# Fitting a helical minibinder to an AcrR family regulator

The surface this binder covers is built mostly from helices, with hydrophobic side chains lying among polar and charged ones. It belongs to an AcrR family transcriptional regulator from Paraburkholderia, and the sequence used may be just one domain of that protein. Nothing here rests on a binding measurement: every structure and every effect is predicted.

Target sequence: MKHGKHGLIAQAAHRLFQQQGFTATKMAQIASAAGMTAANLYVYFDSKLAILYEVYRSLARHSRRRRELRQCALIEALARRHRRAVPSRAFLNEMEVAVGSVRHAPA

Starting binder, 63 residues: MSPSELFKALSKAKDLEEAIDVLIEFIHSHPNESPEAFVKDFAKVNPKLAEELFKIIKEAEKQ

At the outset, the binder's helix 2 lies across target Phe22, Leu74, Ile75, Leu78 and His82, while its helix 4 meets the target helix between Ala73 and Arg81. Each step makes one mutation in the template, the best design so far, and is judged against it.

## The inner faces of helices 2 and 4

What happens when helix 4 receives an aromatic ring through Ile56→Phe? The mutation is predicted to weaken binding and is set aside. The isoleucine rests against target Ala77, Leu78 and Arg81, whereas the phenylalanine variant cannot be placed on the target with confidence. The ring may be the wrong size or shape for that space.

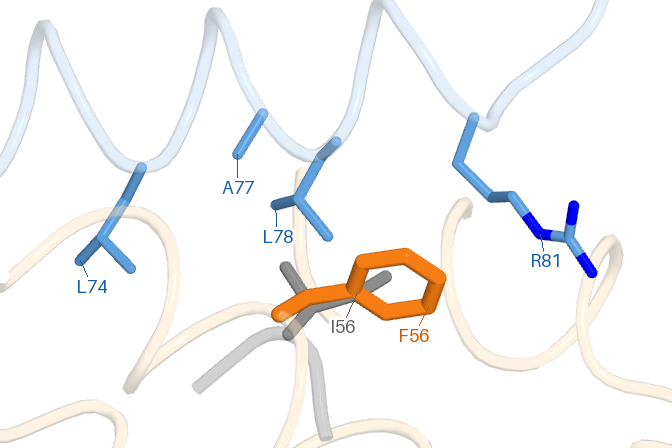
Ile56→Phe, with the old side chain in gray, the new one in orange, and target Leu74, Ala77, Leu78 and Arg81 in blue. The close-ups each come from a single predicted structure, whose polar contacts are dashed; the description keeps to bonds found in a majority of the models.

How does the binder respond to a shorter side chain in helix 2, Ile27→Ala? It comes out ahead in the prediction and becomes the template. Alanine keeps the contacts with target Leu74 and Ile75, and its backbone adds a hydrogen bond to target Gln71. Binder Pro31 also settles against Gln71, while binder Ile24 loses touch with Ile75. Less bulk here perhaps lets this end of the helix sit closer.

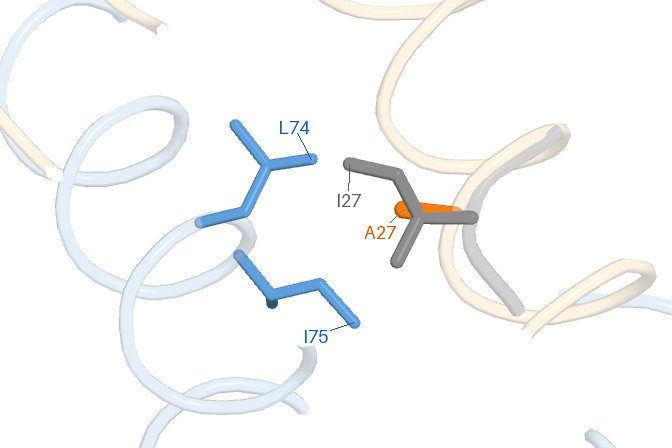
Ile27→Ala beside target Leu74 and Ile75.

And if a charge in helix 2 gives way to a flexible, nonpolar chain, Asp21→Met? Predicted affinity is much higher, and the mutation is carried forward. The aspartate hydrogen-bonds to target His82; methionine instead lies against both His82 and Phe22. Its reach and its polarizable sulfur suit aromatic neighbors, which probably more than repays the lost bond.

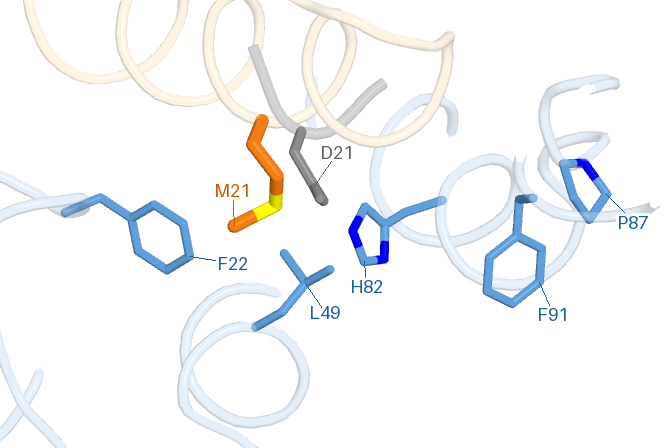
Asp21→Met among target Phe22, Leu49, His82, Pro87 and Phe91.

## The charged side of helix 4

Does reversing a charge, Lys55→Glu, make a difference? The variant falls far behind in the prediction, so lysine stays. Lys55 has no lasting contact with the target, yet with glutamate no reliable complex emerges. The contacts do not explain this result.

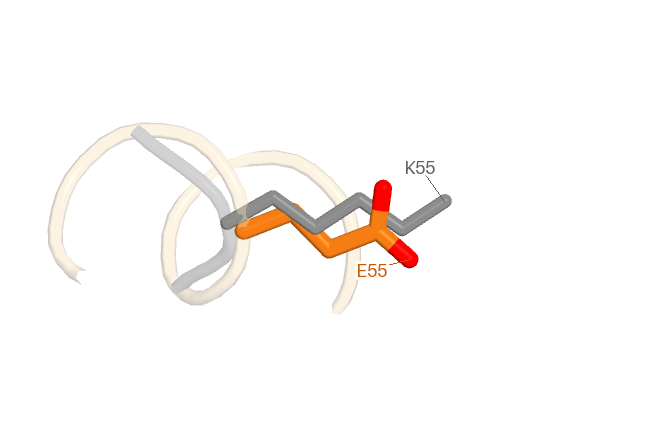
Lys55→Glu, with no target residue near enough to be drawn.

What about removing a charge while keeping the shape, Glu52→Gln? This is predicted to weaken binding greatly and is not kept. In the template, Glu52 forms a salt bridge with target Arg81, while glutamine finds no steady partner. New contacts appear elsewhere, binder Met1 with target Met95 and binder Lys12 in a salt bridge with target Glu94, but they apparently cannot replace the pairing with Arg81.

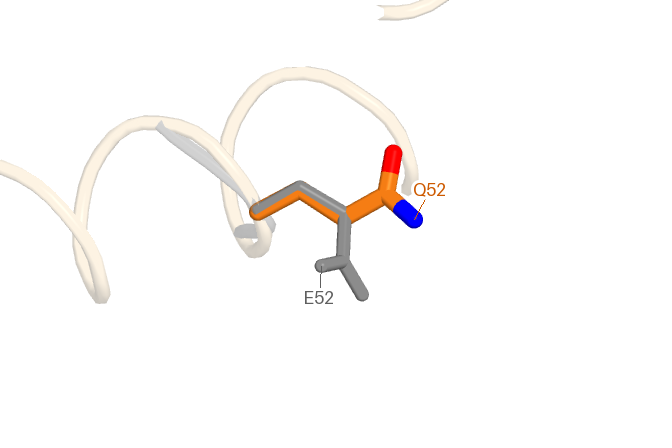
Glu52→Gln, shown without target residues because none is close enough.

## Around target Arg81

What follows from swapping isomers in helix 2, Leu16→Ile? Predicted affinity is much lower, and leucine remains. Leu16 makes no consistent target contact in this template, and the isoleucine variant has no dependable placement. Branching next to the backbone may disturb the binder's own helix, though the contacts offer no answer.

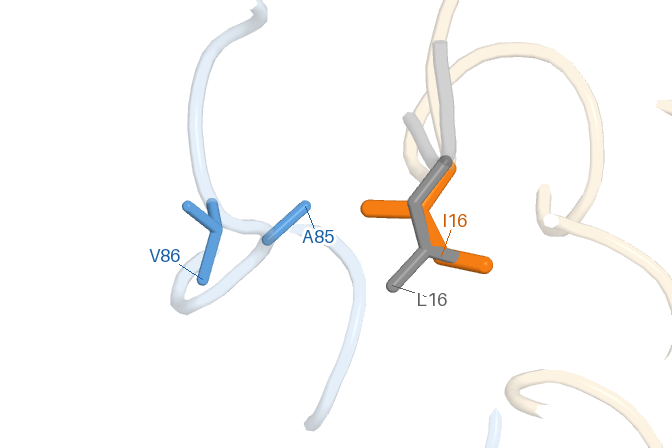
Leu16→Ile near target Ala85 and Val86.

One turn along, how does the polar substitution Ile20→Gln fare? It comes out far behind in the prediction and is dropped. Ile20 nestles against target Leu78, Arg81 and His82; with glutamine, the way the two proteins meet becomes uncertain. An amide is costly to bury without hydrogen-bond partners, a likely problem beside Leu78.

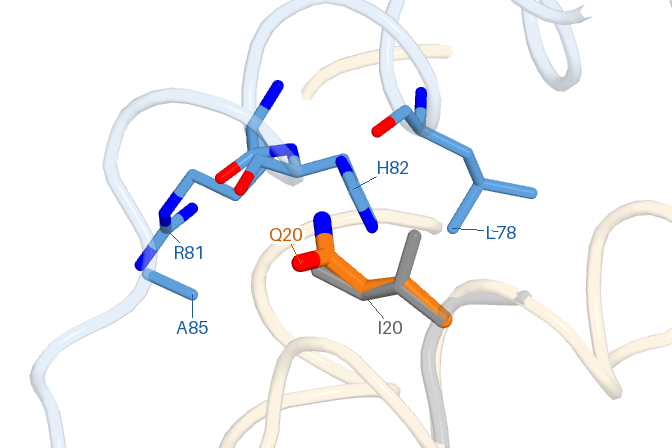
Ile20→Gln with target Leu78, Arg81, His82 and Ala85.

What if helix 4 has a side chain removed altogether, Glu59→Gly? The mutation is predicted to weaken binding sharply, leaving the template unchanged. Although Glu59 pairs with target Arg81 in the starting design, it has no steady target contact in the template, and glycine makes none either. Binder Asn32 even gains a contact with target Arg67. The cause may lie outside the interface, since glycine tends to destabilize helices.

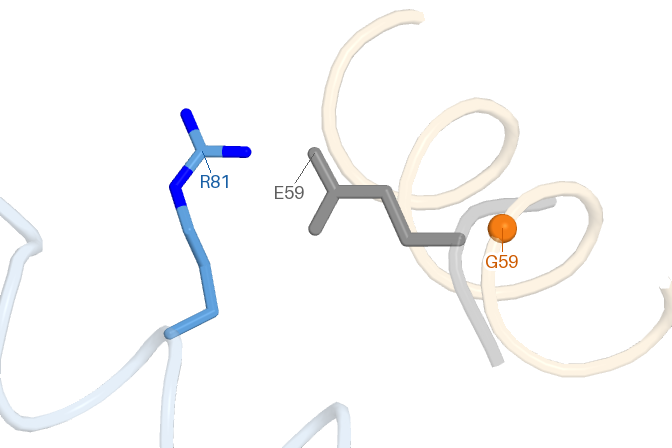
Glu59→Gly near target Arg81.

## The center of the interface and its rim

What does trimming the middle of helix 2 with Ile24→Ala do? It is predicted to strengthen binding, and this variant becomes the template. Isoleucine touches target Phe22, Leu49 and Leu78, while alanine reaches only Phe22. However, binder Met21 now meets Leu49, and binder Leu16 meets target Arg81. The smaller residue seems to let its neighbors fit better.

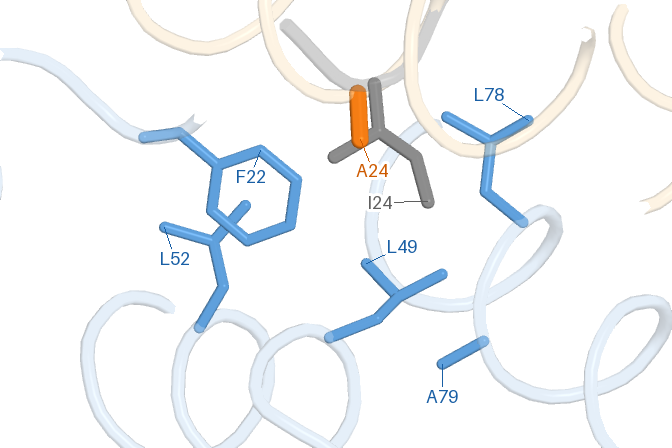
Ile24→Ala facing target Phe22, Leu49, Leu52, Leu78 and Ala79.

How is an aromatic residue received at the binder's C-terminus, in Gln63→Tyr? Predicted affinity is far lower, so glutamine is retained. Gln63 leans on target Ala73, and the tyrosine variant yields no trustworthy arrangement. The ring might crowd this edge, but that modest contact hardly explains so large an effect.

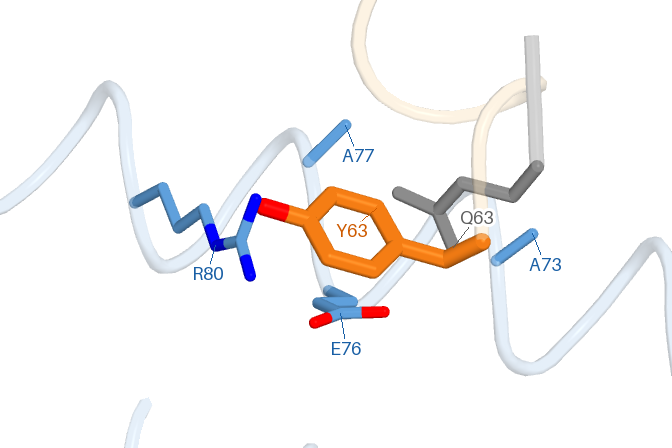
Gln63→Tyr beside target Ala73, Glu76, Ala77 and Arg80.

What comes of a charge reversal early in helix 2, Glu17→Lys? It comes out about level in the prediction, and the template keeps glutamate. Glu17 touches and hydrogen-bonds to target His82. Lysine also touches His82, bonds to its backbone and reaches target Ala85. Meanwhile, binder Ala27 loses target Ile75, and binder His28 loses its hydrogen bond and packing with target Phe17. The gains and losses plausibly cancel.

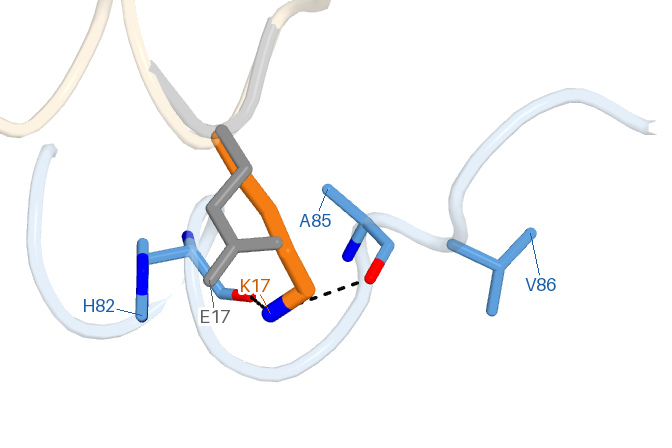
Glu17→Lys with target His82, Ala85 and Val86.

## Across the site, from target Arg81 to Phe22

What is the effect of a hydrophobic replacement in helix 4, Glu52→Leu? It is predicted to weaken binding severely and is discarded. Leucine cannot form the glutamate's salt bridge with target Arg81, and the variant has no convincing position on the target. Together with the glutamine result, this suggests that the negative charge itself matters.

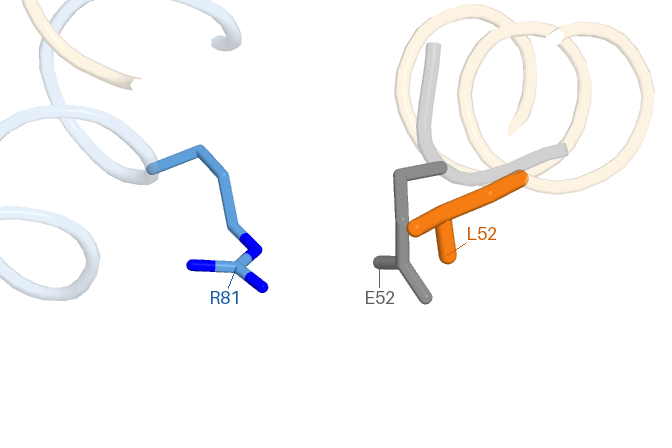
Glu52→Leu next to target Arg81.

And the opposite kind of exchange a turn away, Ile56→Glu? This lands far behind in the prediction, so isoleucine stays. Its fit against target Ala77, Leu78 and Arg81 gives way to a complex that cannot be modelled reliably. Even with an arginine nearby, a carboxylate probably pays too much to shed its water against alanine and leucine.

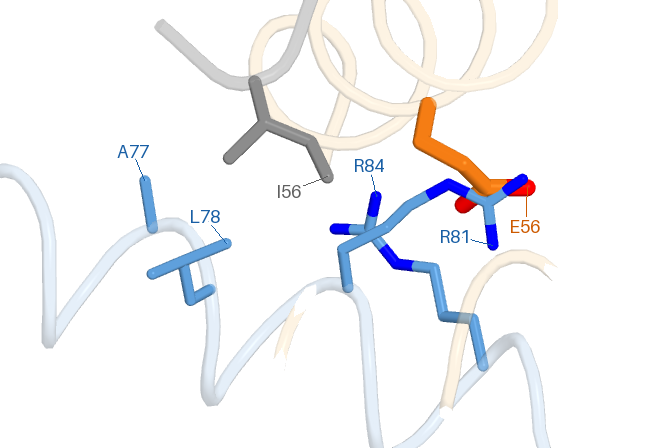
Ile56→Glu among target Ala77, Leu78, Arg81 and Arg84.

How does one nonpolar chain compare with another in helix 2, in Met21→Ile? Predicted affinity is much lower, and methionine is kept. Both residues touch target Phe22 and Leu49, but only methionine extends to His82. Aspartate earlier reached His82 alone, so the advantage seems to lie in spanning the whole patch.

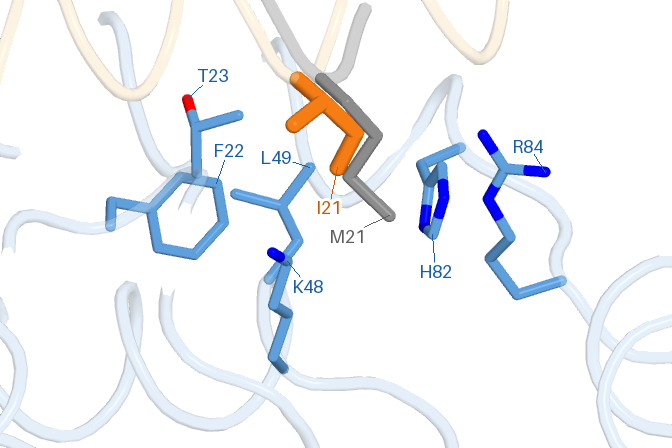
Met21→Ile with target neighbors including Phe22, Leu49 and His82.

What does a small side chain do in helix 4, with Ile56→Ala? The variant comes out far behind in the prediction and is not adopted. It has no well-defined placement, and a methyl group presumably leaves a gap where isoleucine covers target Ala77, Leu78 and Arg81. Larger, charged and smaller replacements all trail here, which points to a need for both nonpolar character and a particular shape.

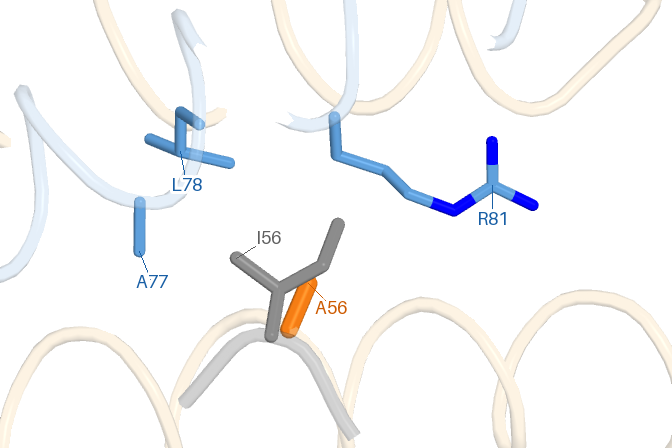
Ile56→Ala facing target Ala77, Leu78 and Arg81.

How does helix 2 take a hydroxyl-bearing residue, Ala24→Thr? The mutation is predicted to weaken binding greatly, and alanine remains. Either residue touches target Phe22. With threonine, though, binder Leu16 loses target Arg81 and binder Ala27 loses target Ile75, while binder Glu59 regains its salt bridge with Arg81. Threonine and isoleucine both branch next to the backbone, and that bulk may keep the helix from seating as it does with alanine.

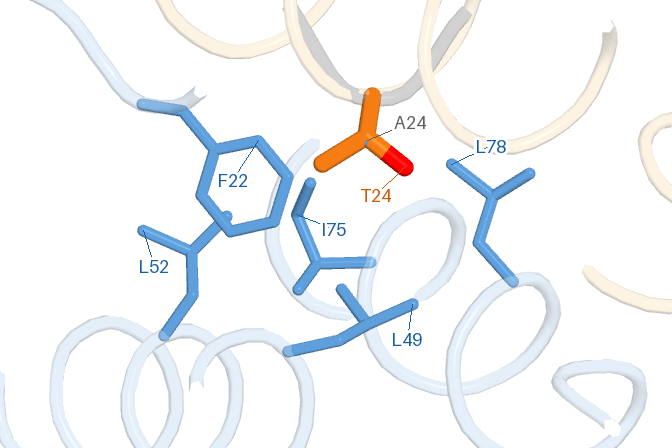
Ala24→Thr with target Phe22, Leu49, Leu52, Ile75 and Leu78.

## The interface as a whole

The best design overall carries Ile27→Ala, Asp21→Met and Ile24→Ala. Its interface is modelled with confidence, and its predicted affinity is much higher than that of the starting binder.

Its sequence: MSPSELFKALSKAKDLEEAIMVLAEFAHSHPNESPEAFVKDFAKVNPKLAEELFKIIKEAEKQ

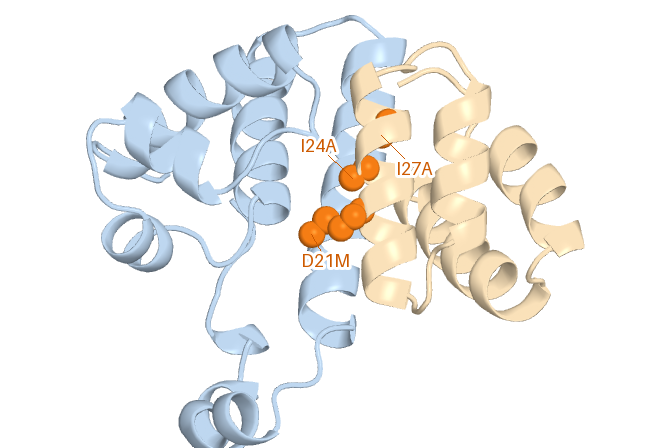
The whole complex, with the target in pale blue, the binder in pale orange, and the side chains of binder Met21, Ala24 and Ala27 as orange spheres.

So what does this target want from a binder? On helix 2, the predictions favor a long, flexible, nonpolar chain at position 21 to span target Phe22, Leu49 and His82, a hydrophobic residue at 20 against target Leu78, and small alanines at 24 and 27. On helix 4, they favor isoleucine at 56 and a negative charge at 52 to pair with target Arg81. The model also has binder Glu25 hydrogen-bonding to target Phe22 and Thr23, and binder His28 to target Phe17 and Tyr56, though no step tests either position.

Binder position 17 accepts glutamate or lysine. The predictions argue against polar replacements at 20 and 56, a ring or a mere methyl at 56, branching next to the backbone at 16, 21 and 24, and a neutral residue at 52. They also disfavor glutamate at 55, glycine at 59 and tyrosine at 63, so a position with little or no target contact is not necessarily free to change.